The starting design was a 63-residue minibinder whose two helices lay against the YchJ-like middle NTF2-like domain-containing protein of Desulfoplanes formicivorans. All structures and outcomes here were computed rather than measured, and real binding may differ.

Target: MQMNTHHLLAQAKPRPCPCGSGLSFGSCCGPLLEGTSRPQTAEALMRSRFTAFATGRYAYLQQTVIPSLYDKFIPDDLARSTRHVRWTRLEIEGREAGTANDIQGTVIFSARYEHNNRQHIVRERSRFEKREGAWLYAGGHLLAENQVVGTGRSIGRNTPCPCGSGKKYKKCCGKHR

Starting binder: MKKEESLTELVKEWAKIFQRLFKIFEKKVENGESLEEIESLFGWMYFLLRNFWEEVEEILKKQ

In silico complex, binder last:
Amino acid sequence: MQMNTHHLLAQAKPRPCPCGSGLSFGSCCGPLLEGTSRPQTAEALMRSRFTAFATGRYAYLQQTVIPSLYDKFIPDDLARSTRHVRWTRLEIEGREAGTANDIQGTVIFSARYEHNNRQHIVRERSRFEKREGAWLYAGGHLLAENQVVGTGRSIGRNTPCPCGSGKKYKKCCGKHR
Amino acid sequence: MKKEESLTELVKEWAKIFQRLFKIFEKKVENGESLEEIESLFGWMYFLLRNFWEEVEEILKKQ
Repeated sequence: MQMNTHHLLAQAKPRPCPCGSGLSFGSCCGPLLEGTSRPQTAEALMRSRFTAFATGRYAYLQQTVIPSLYDKFIPDDLARSTRHVRWTRLEIEGREAGTANDIQGTVIFSARYEHNNRQHIVRERSRFEKREGAWLYAGGHLLAENQVVGTGRSIGRNTPCPCGSGKKYKKCCGKHR
Repeated sequence: MKKEESLTELVKEWAKIFQRLFKIFEKKVENGESLEEIESLFGWMYFLLRNFWEEVEEILKKQ
């Protein structure tokens, strides 16, 4: 008599997409990572790149940068240098252009990760370019980097906005979040 | 039989990665690339260096 294995498989539920969109992986970044569709906006590309980091899809990271950045994202180097990094959360803090009809865009985000039992947050203003119909990562500018213990935050609402506008965060990029 | 990653092996592994990144940095400077491109590479190197130190620290704590 054979045991029913469907019960055990039913406990393997679809996972939310690591990028924090609120969609399942299969309805969000999955098709982008598989190559069966492509990102239509700079934000969609940025979310897919975070998910690639979080799921170890390092070839995707190299494939989605402008040519001058190829050697920064060598898959073997990424696998070795981030093998103990666990990406846990992505928050989009601001956007500038990067819509489906644009050819350039900027996304400001914070990404949380754990490494050796410590929590960290990386904030970056990332630039994106559309070349031959494909969105590509074009480089980034680190804004603030703090080691986080527990649920801490790296930026206050009254601090200067990391986008470089000269306005307070709460009246600039923090307003749109 | 081995049960731990030695500090020497960790340093050798990460040194190869940083050597490649510094060679890239050198080429960008030689080619007169923009401040934005150089800053992007440097930011990545900083992220890696912080994590490398934490790996070193973890090994030293176990001794």

The binder's first helix ran along the target from Ser68 to Arg83. Its second helix set Trp44 against target Phe53, Lys72 and Leu78, and Phe47 against target Thr82, Trp87 and Tyr113. Further along, a cluster of binder glutamates faced the target's His84, His115, Arg118 and His120. Each step changed only the binder and was judged against the working design, the best one up to that point.

Step 1 changed Glu5 to Asp, Glu13 to Tyr, Glu55 to Lys and Glu57 to Val, and predicted affinity fell far below that of the start. Glu5 and Glu13 had formed salt bridges with target Arg83, as had Glu57 with target Arg118, while Glu55 had hydrogen-bonded to target His84 and His115. The variant could not be placed reliably, perhaps because it had lost so much complementary charge.

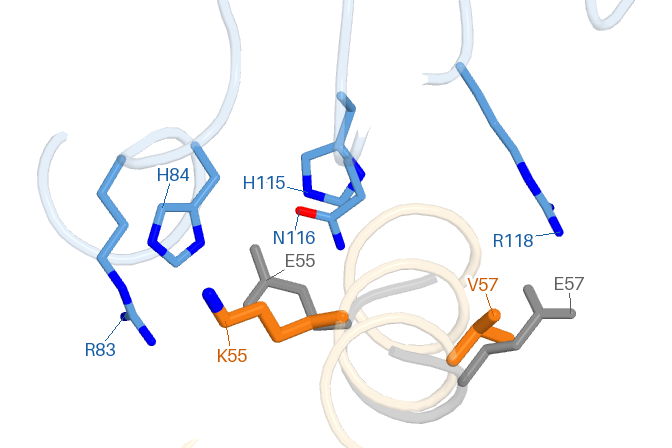
Glu55 to Lys and Glu57 to Val near target His84, His115 and Arg118, with old side chains gray, new ones orange and target residues blue. Here and below, any dashes link polar atoms that lie close in one sampled model; the discussion ignores those that don't recur across predictions.

For step 2, Asn51 to Leu, the predicted outcome was a large gain of affinity. On the second helix, the asparagine had hydrogen-bonded to target Tyr113 and rested against it and His115. Leucine gave up that bond and packed against target Val85 and His115, suggesting that this spot rewarded nonpolar contact more than a polar bond. This became the working design.

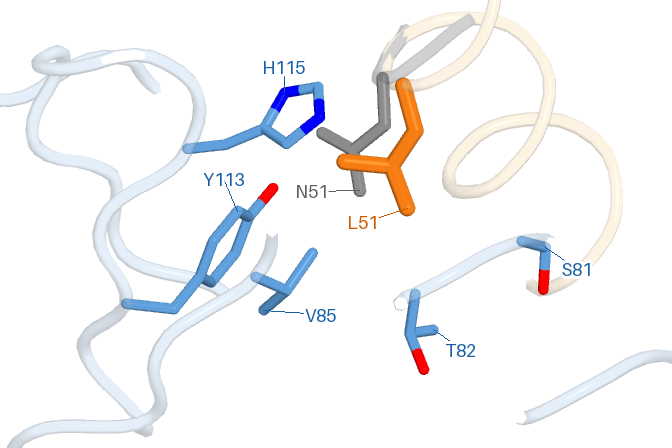
Asn51 to Leu among target Val85, Tyr113 and His115.

Step 3 combined Ile17 to Asn, Glu39 to Gln, Leu48 to Tyr and Glu54 to Phe, which according to the model likely weakened binding greatly. Ile17 had contacted target Asp77, and Glu39 had bonded to target His141. Glu54 had tied together target His115, Asn116, Arg118 and His120, a polar network that phenylalanine would struggle to keep. No dependable pose emerged to show which substitution mattered.

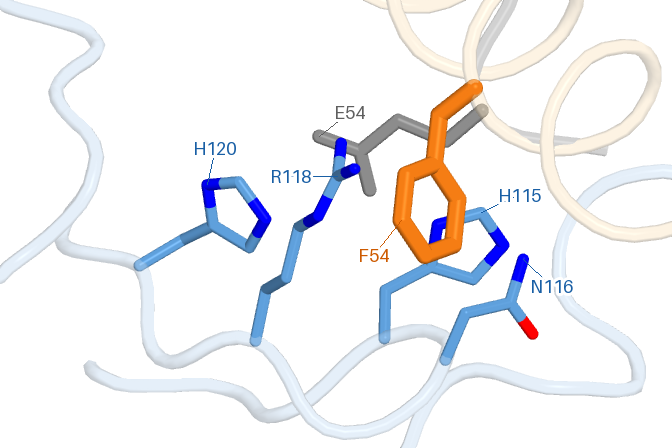
Glu54 to Phe beside target His115, Asn116, Arg118 and His120.

In step 4, the mutant carrying Lys2 to Asp, Glu13 to Leu, Glu37 to Val and Leu41 to Ile looked like an improvement in predicted binding. Leu13 still lay against target Arg80, Val37 met target Ser68, and Ile41 grazed target Leu69 and Lys72. Position 2 left target His84, and positions 5 and 13 lost their salt bridges to target Arg83, so those links appeared dispensable. All four substitutions were carried forward, their separate effects unknown.

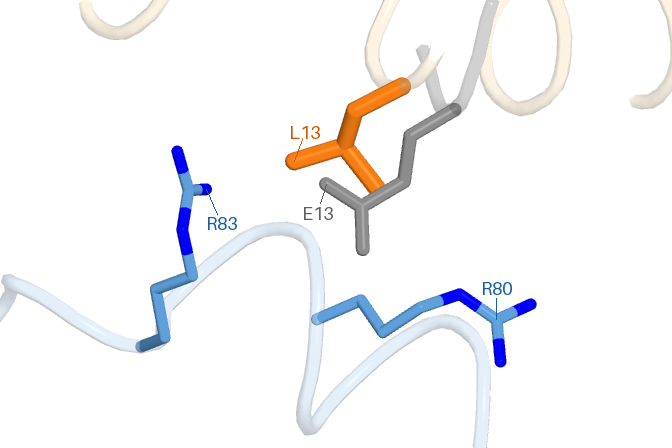
Glu13 to Leu beside target Arg80 and Arg83.

Applied together in step 5, Arg20 to His, Leu51 to Phe, Glu55 to Met and Glu57 to Asp were predicted to be highly detrimental to binding. In the working design, Arg20, Glu55 and Glu57 had paired with target Asp77, Arg83 and Arg118, respectively. Lost charge pairs or crowding by the larger ring at position 51 could have been responsible, but the pose was too uncertain to tell.

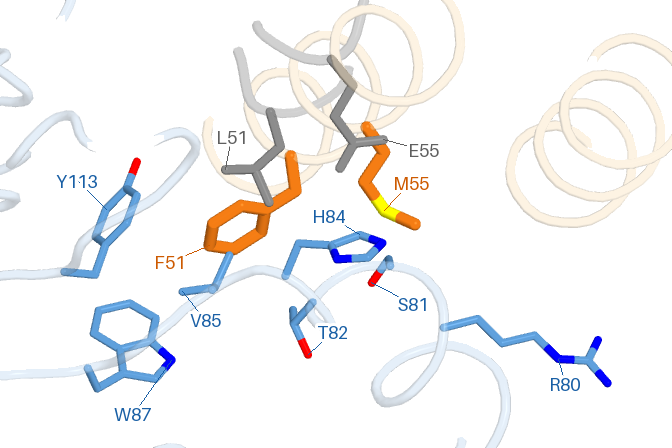
Leu51 to Phe and Glu55 to Met near target His84, Val85 and Tyr113.

Step 6 changed Ile24 to Met, Ile41 to Asn, Glu55 to Lys and Glu57 to Pro, and computed affinity dropped steeply from the working design. There was no trustworthy pose. Lysine put a positive charge where glutamate had paired with target Arg83, and proline may have distorted the second helix besides removing the bridge to target Arg118.

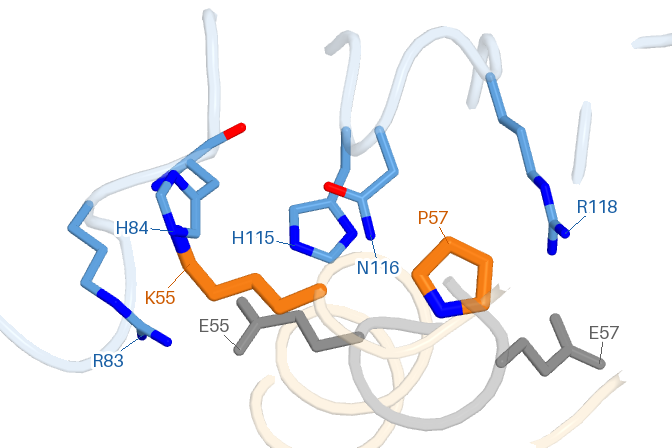
Glu55 to Lys and Glu57 to Pro near target Arg83, His115 and Arg118.

For step 7, Leu35 to Ser, the prediction was essentially no change in affinity. Neither side chain, near the beginning of the second helix, made a consistent contact with the target, which probably explained the indifference. The working design kept its leucine.

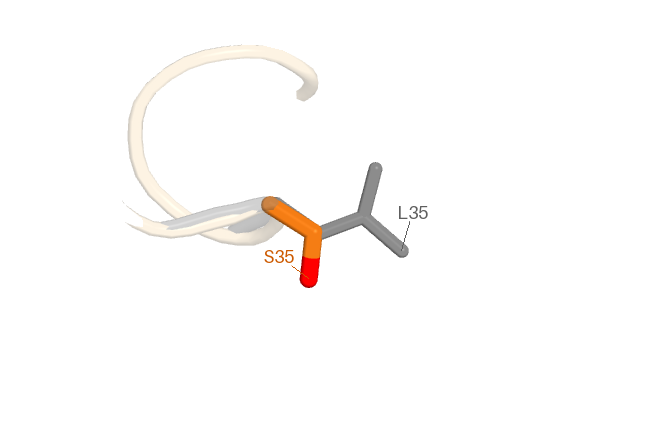
Leu35 to Ser, with no target residue near enough to draw.

Step 8 brought Leu13 to Ala, Glu33 to Asp, Glu54 to Gln and Glu55 to Ala, and the model suggested much weaker binding. Leu13 had leaned on target Arg80, and Glu33, in the binder's loop, had bonded to target Ser68. Neutralizing positions 54 and 55 removed the charge partners of target Arg118 and Arg83, a plausible reason why no clear pose was found.

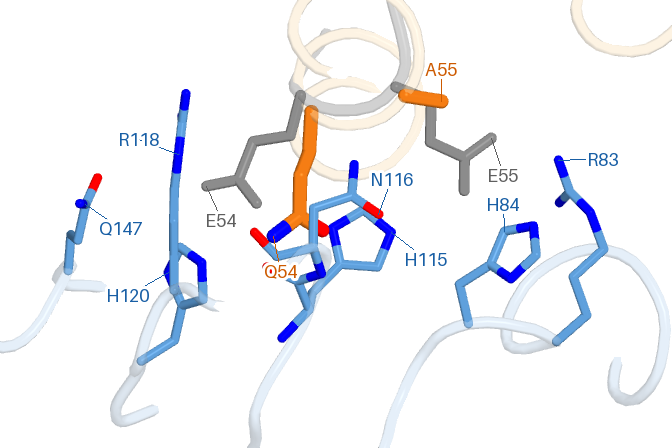
Glu54 to Gln and Glu55 to Ala near target Arg83, His115, Arg118 and His120.

In step 9, the mutant with Tyr46 to Phe, Phe47 to Asp, Glu55 to Asp and Glu58 to Tyr looked like a major setback for predicted binding. Its placement was unreliable. Aspartate at position 47 put a charge where a ring had met target Trp87 and Tyr113, and at position 55 it may have been too short to reach target Arg83 and His115.

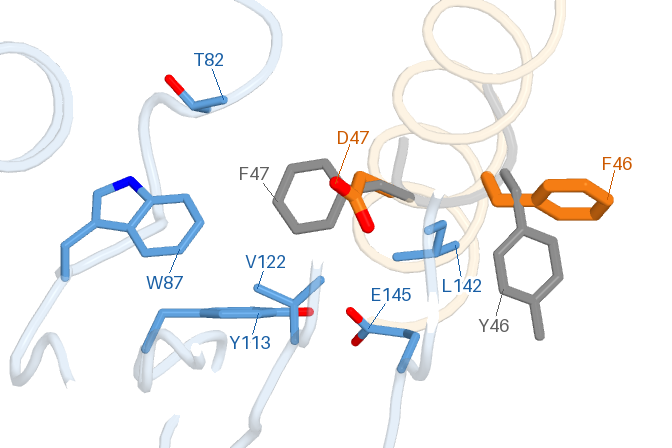
Phe47 to Asp and Tyr46 to Phe near target Trp87, Tyr113, Leu142 and Glu145.

Applied in step 10, Met1 to Asn, Ile24 to Ala, Leu35 to Ser and Glu39 to Gly were predicted to benefit binding. Asn1 made no lasting contact, Ala24 stayed against target Asp71, and Ser35 brushed target His141. Gly39 lost the hydrogen bond to that histidine, but binder Glu36 gained packing against target Gly139 and a backbone-to-backbone bond with target Gly140. Smaller side chains may have let the helix settle closer to this strand, though the serine alone had earlier made no clear difference. All four joined the working design.

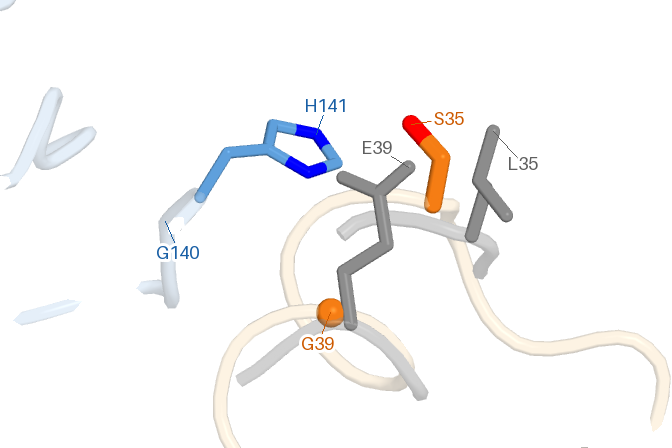
Glu39 to Gly and Leu35 to Ser beside target Gly140 and His141.

Step 11 changed Tyr46 to Met, and predicted affinity stayed about level with the working design. Tyrosine had packed against target Leu142 and Glu145, whereas methionine only skimmed them. Binder Glu54 gained packing against target Arg118. The ring seemed unnecessary here, but the substitution was not kept.

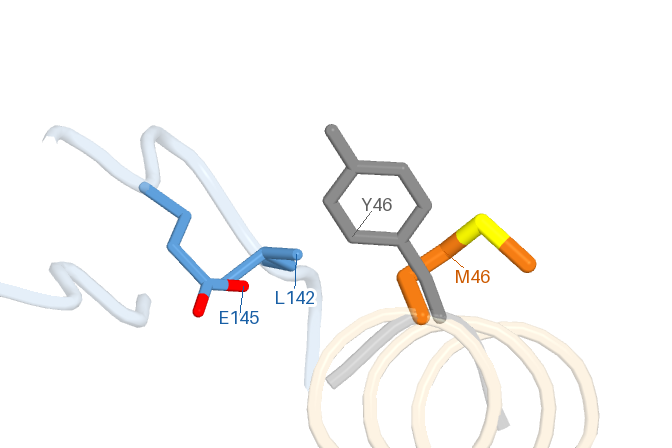
Tyr46 to Met beside target Leu142 and Glu145.

For step 12, Lys28 to Arg, Glu33 to Ile, Phe47 to Tyr and Leu48 to Ala, the predicted outcome was a large loss of affinity. Lys28 had held target Ser68 and Asp71, and Leu48 had rested on target Ser81. An added hydroxyl at position 47 may have fitted poorly beside target Trp87 and Tyr113, but without a credible pose the cause stayed open.

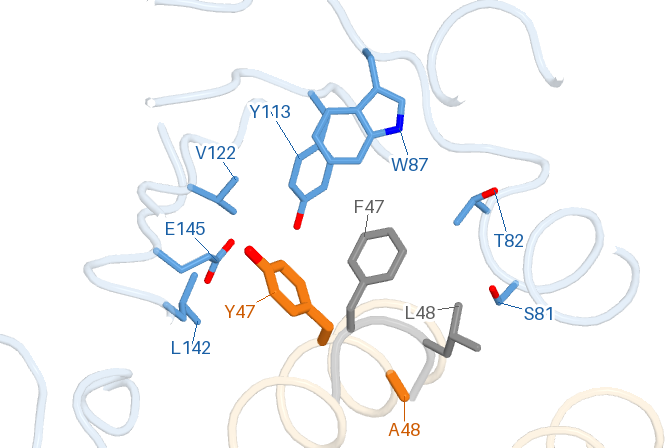
Phe47 to Tyr and Leu48 to Ala near target Ser81, Trp87 and Tyr113.

Step 13 combined Leu13 to Pro, Arg20 to Met, Glu33 to Leu and Glu55 to Gly, which by the model's account likely diminished binding severely. The side chains that bridged to target Asp77 and Arg83 were gone, and proline and glycine both tend to destabilize helices. Either effect could have left the binder without a settled position.

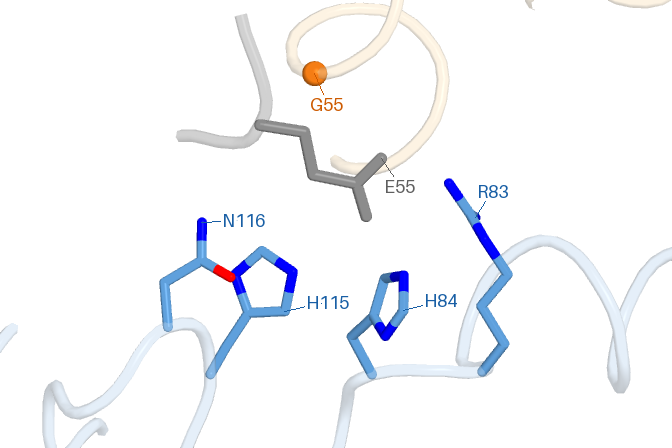
Glu55 to Gly near target Arg83, His84 and His115.

In step 14, the mutant bearing Ile17 to Phe, Glu33 to Lys, Phe47 to Arg and Glu57 to Trp looked far weaker in the prediction. Ile17 had fitted against target Asp77 and Ser81, where a ring might have been too bulky. Arg47 brought charge to the target's aromatic patch, and Trp57 could not form a salt bridge with target Arg118. No firm pose separated these possibilities.

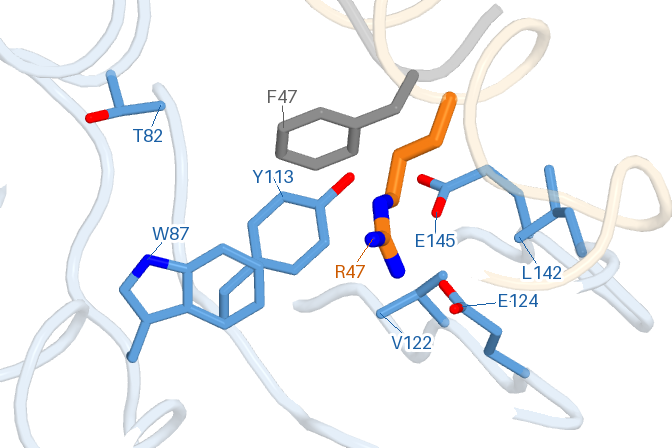
Phe47 to Arg near target Trp87, Tyr113 and Val122.

Applied in step 15, Ser35 to Glu, Tyr46 to Thr, Glu54 to Val and Glu55 to Met were predicted to harm binding badly. The nonpolar side chains at positions 54 and 55 could not replace the glutamates' bonds to target Arg83, His115, Arg118 and His120, which may be why the model could not seat the variant reliably.

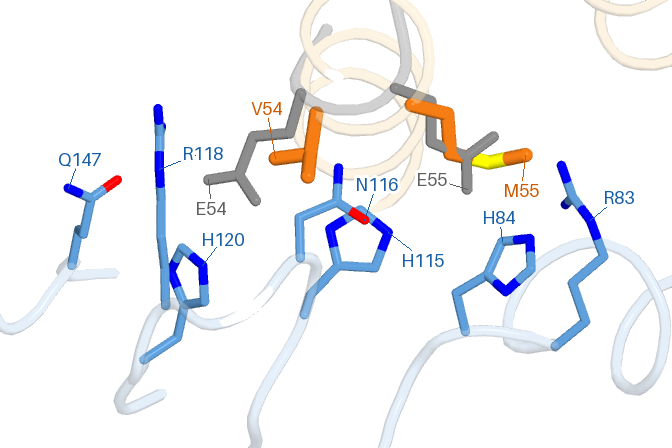
Glu54 to Val and Glu55 to Met near target Arg83, His115, Arg118 and His120.

Step 16 changed Tyr46 to Leu, Arg50 to Glu, Glu54 to Arg and Glu57 to Tyr, and computed affinity was roughly retained. Positions 50 and 57 lost their contacts, including salt bridges to target Glu145 and Arg118, and Leu46 just reached target Leu142. Arg54 gave up its predecessor's bridge too, but bonded to target Tyr113 and His120 and lay against His115, perhaps compensating. The working design stood.

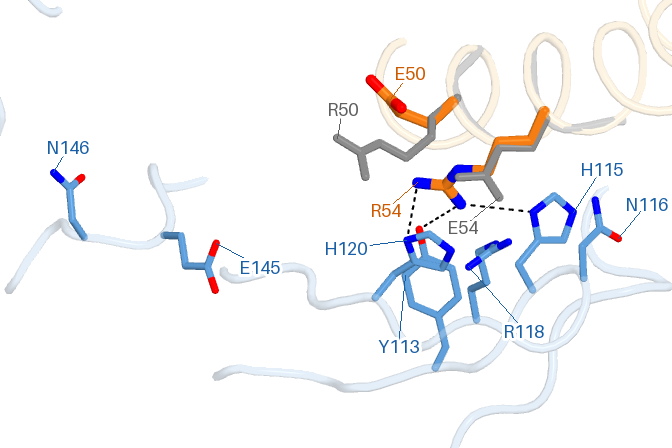
Glu54 to Arg and Arg50 to Glu among target Tyr113, His115, His120 and Glu145.

For step 17, Glu55 to Gln, the predicted outcome was a steep loss of affinity. The glutamate had formed a salt bridge with target Arg83 and a hydrogen bond with target His115. Glutamine has nearly the same shape and can still hydrogen-bond, yet it gave no convincing pose. This pointed to the charge itself, whose loss may also have undermined several earlier combinations.

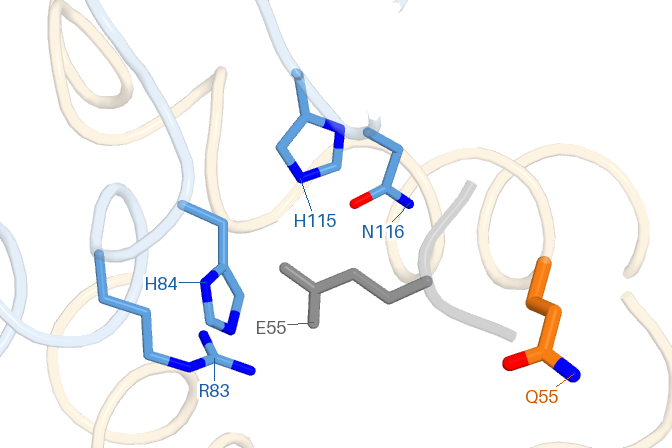
Glu55 to Gln near target Arg83, His84 and His115.

Step 18 brought Leu21 to Lys, Glu36 to Ser, Tyr46 to Val and Phe47 to Ile, and the model indicated that binding was likely much reduced. Lys21 bonded to the backbone of target Lys72, and Val46 still met target Leu142. However, Ser36 held only target Arg127, losing Gly139 and Gly140, while Ile47 traded target Trp87 and Tyr113 for Val122. Either loss might have outweighed the new contacts.

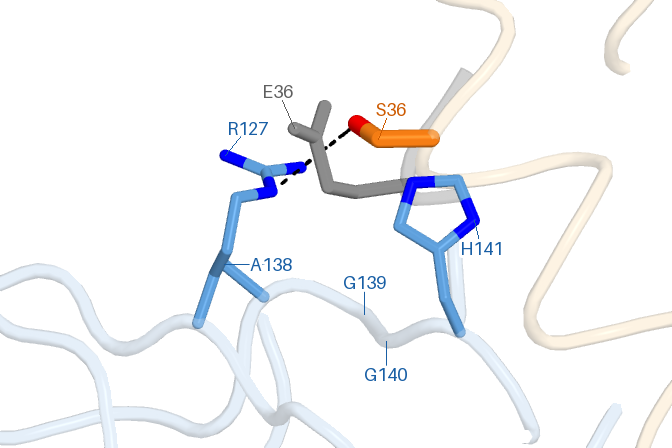
Glu36 to Ser beside target Arg127, Gly139 and Gly140.

In step 19, the mutant with Ala24 to Leu, Lys28 to Ala, Gly39 to Ser and Trp44 to Met looked like a wash for predicted binding. Met44 touched target Lys72 and Phe73 but lost Phe53, Leu78 and Thr82, and Ala28 released target Ser68 and Asp71. In possible compensation, Leu24 reached target Lys72, Ser39 bonded to the backbone of target Gly140, and binder Phe47 and Leu51 picked up target Thr82. The set was not adopted.

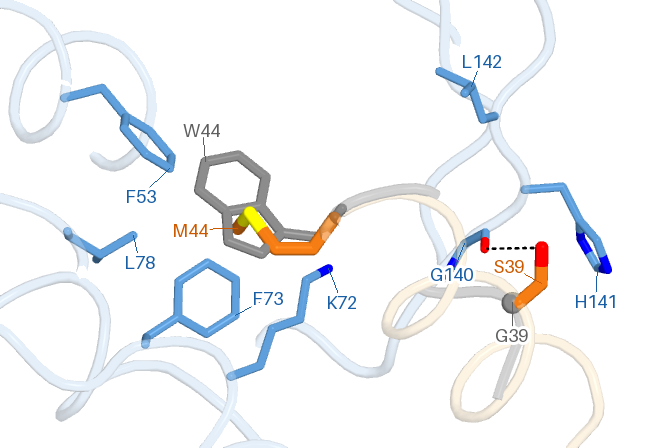
Trp44 to Met and Gly39 to Ser near target Phe53, Lys72, Phe73 and Gly140.

The best design overall came from step 10 and included the substitutions of steps 2 and 4. It was predicted to bind far better than the start, with a confidently modelled interface.

Final binder: NDKEESLTELVKLWAKIFQRLFKAFEKKVENGESSEVIGSIFGWMYFLLRLFWEEVEEILKKQ

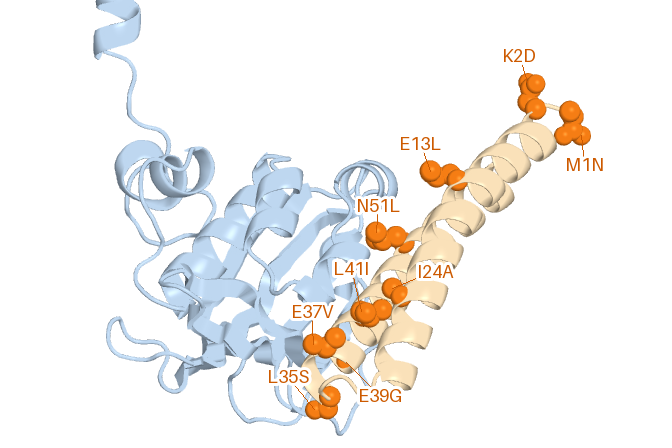
The whole final complex, with the target pale blue, the binder pale orange and side chains that differ from the start as orange spheres.

The predictions favored an interface carried mainly by the binder's second helix. The clearest evidence, from single substitutions, was for a nonpolar leucine at position 51 against target Val85 and His115, and a charged glutamate at position 55 facing target Arg83 and His115. Every variant that replaced Glu55 fared far worse. So did every one that replaced Phe47, the partner of target Trp87 and Tyr113, although that position was never changed alone.

More tentatively, the predictions favored small residues at binder positions 35 and 39, with Glu36 close to target Gly139 and Gly140, and nonpolar first-helix contacts at positions 13, 17 and 24. Position 54 seemed to need a side chain able to bond with the target's histidines, while positions 44, 46, 50 and 57 tolerated change in some settings. The changes to avoid were removing the charge at position 55 and, less certainly, disturbing the ring at position 47 or putting proline into either helix.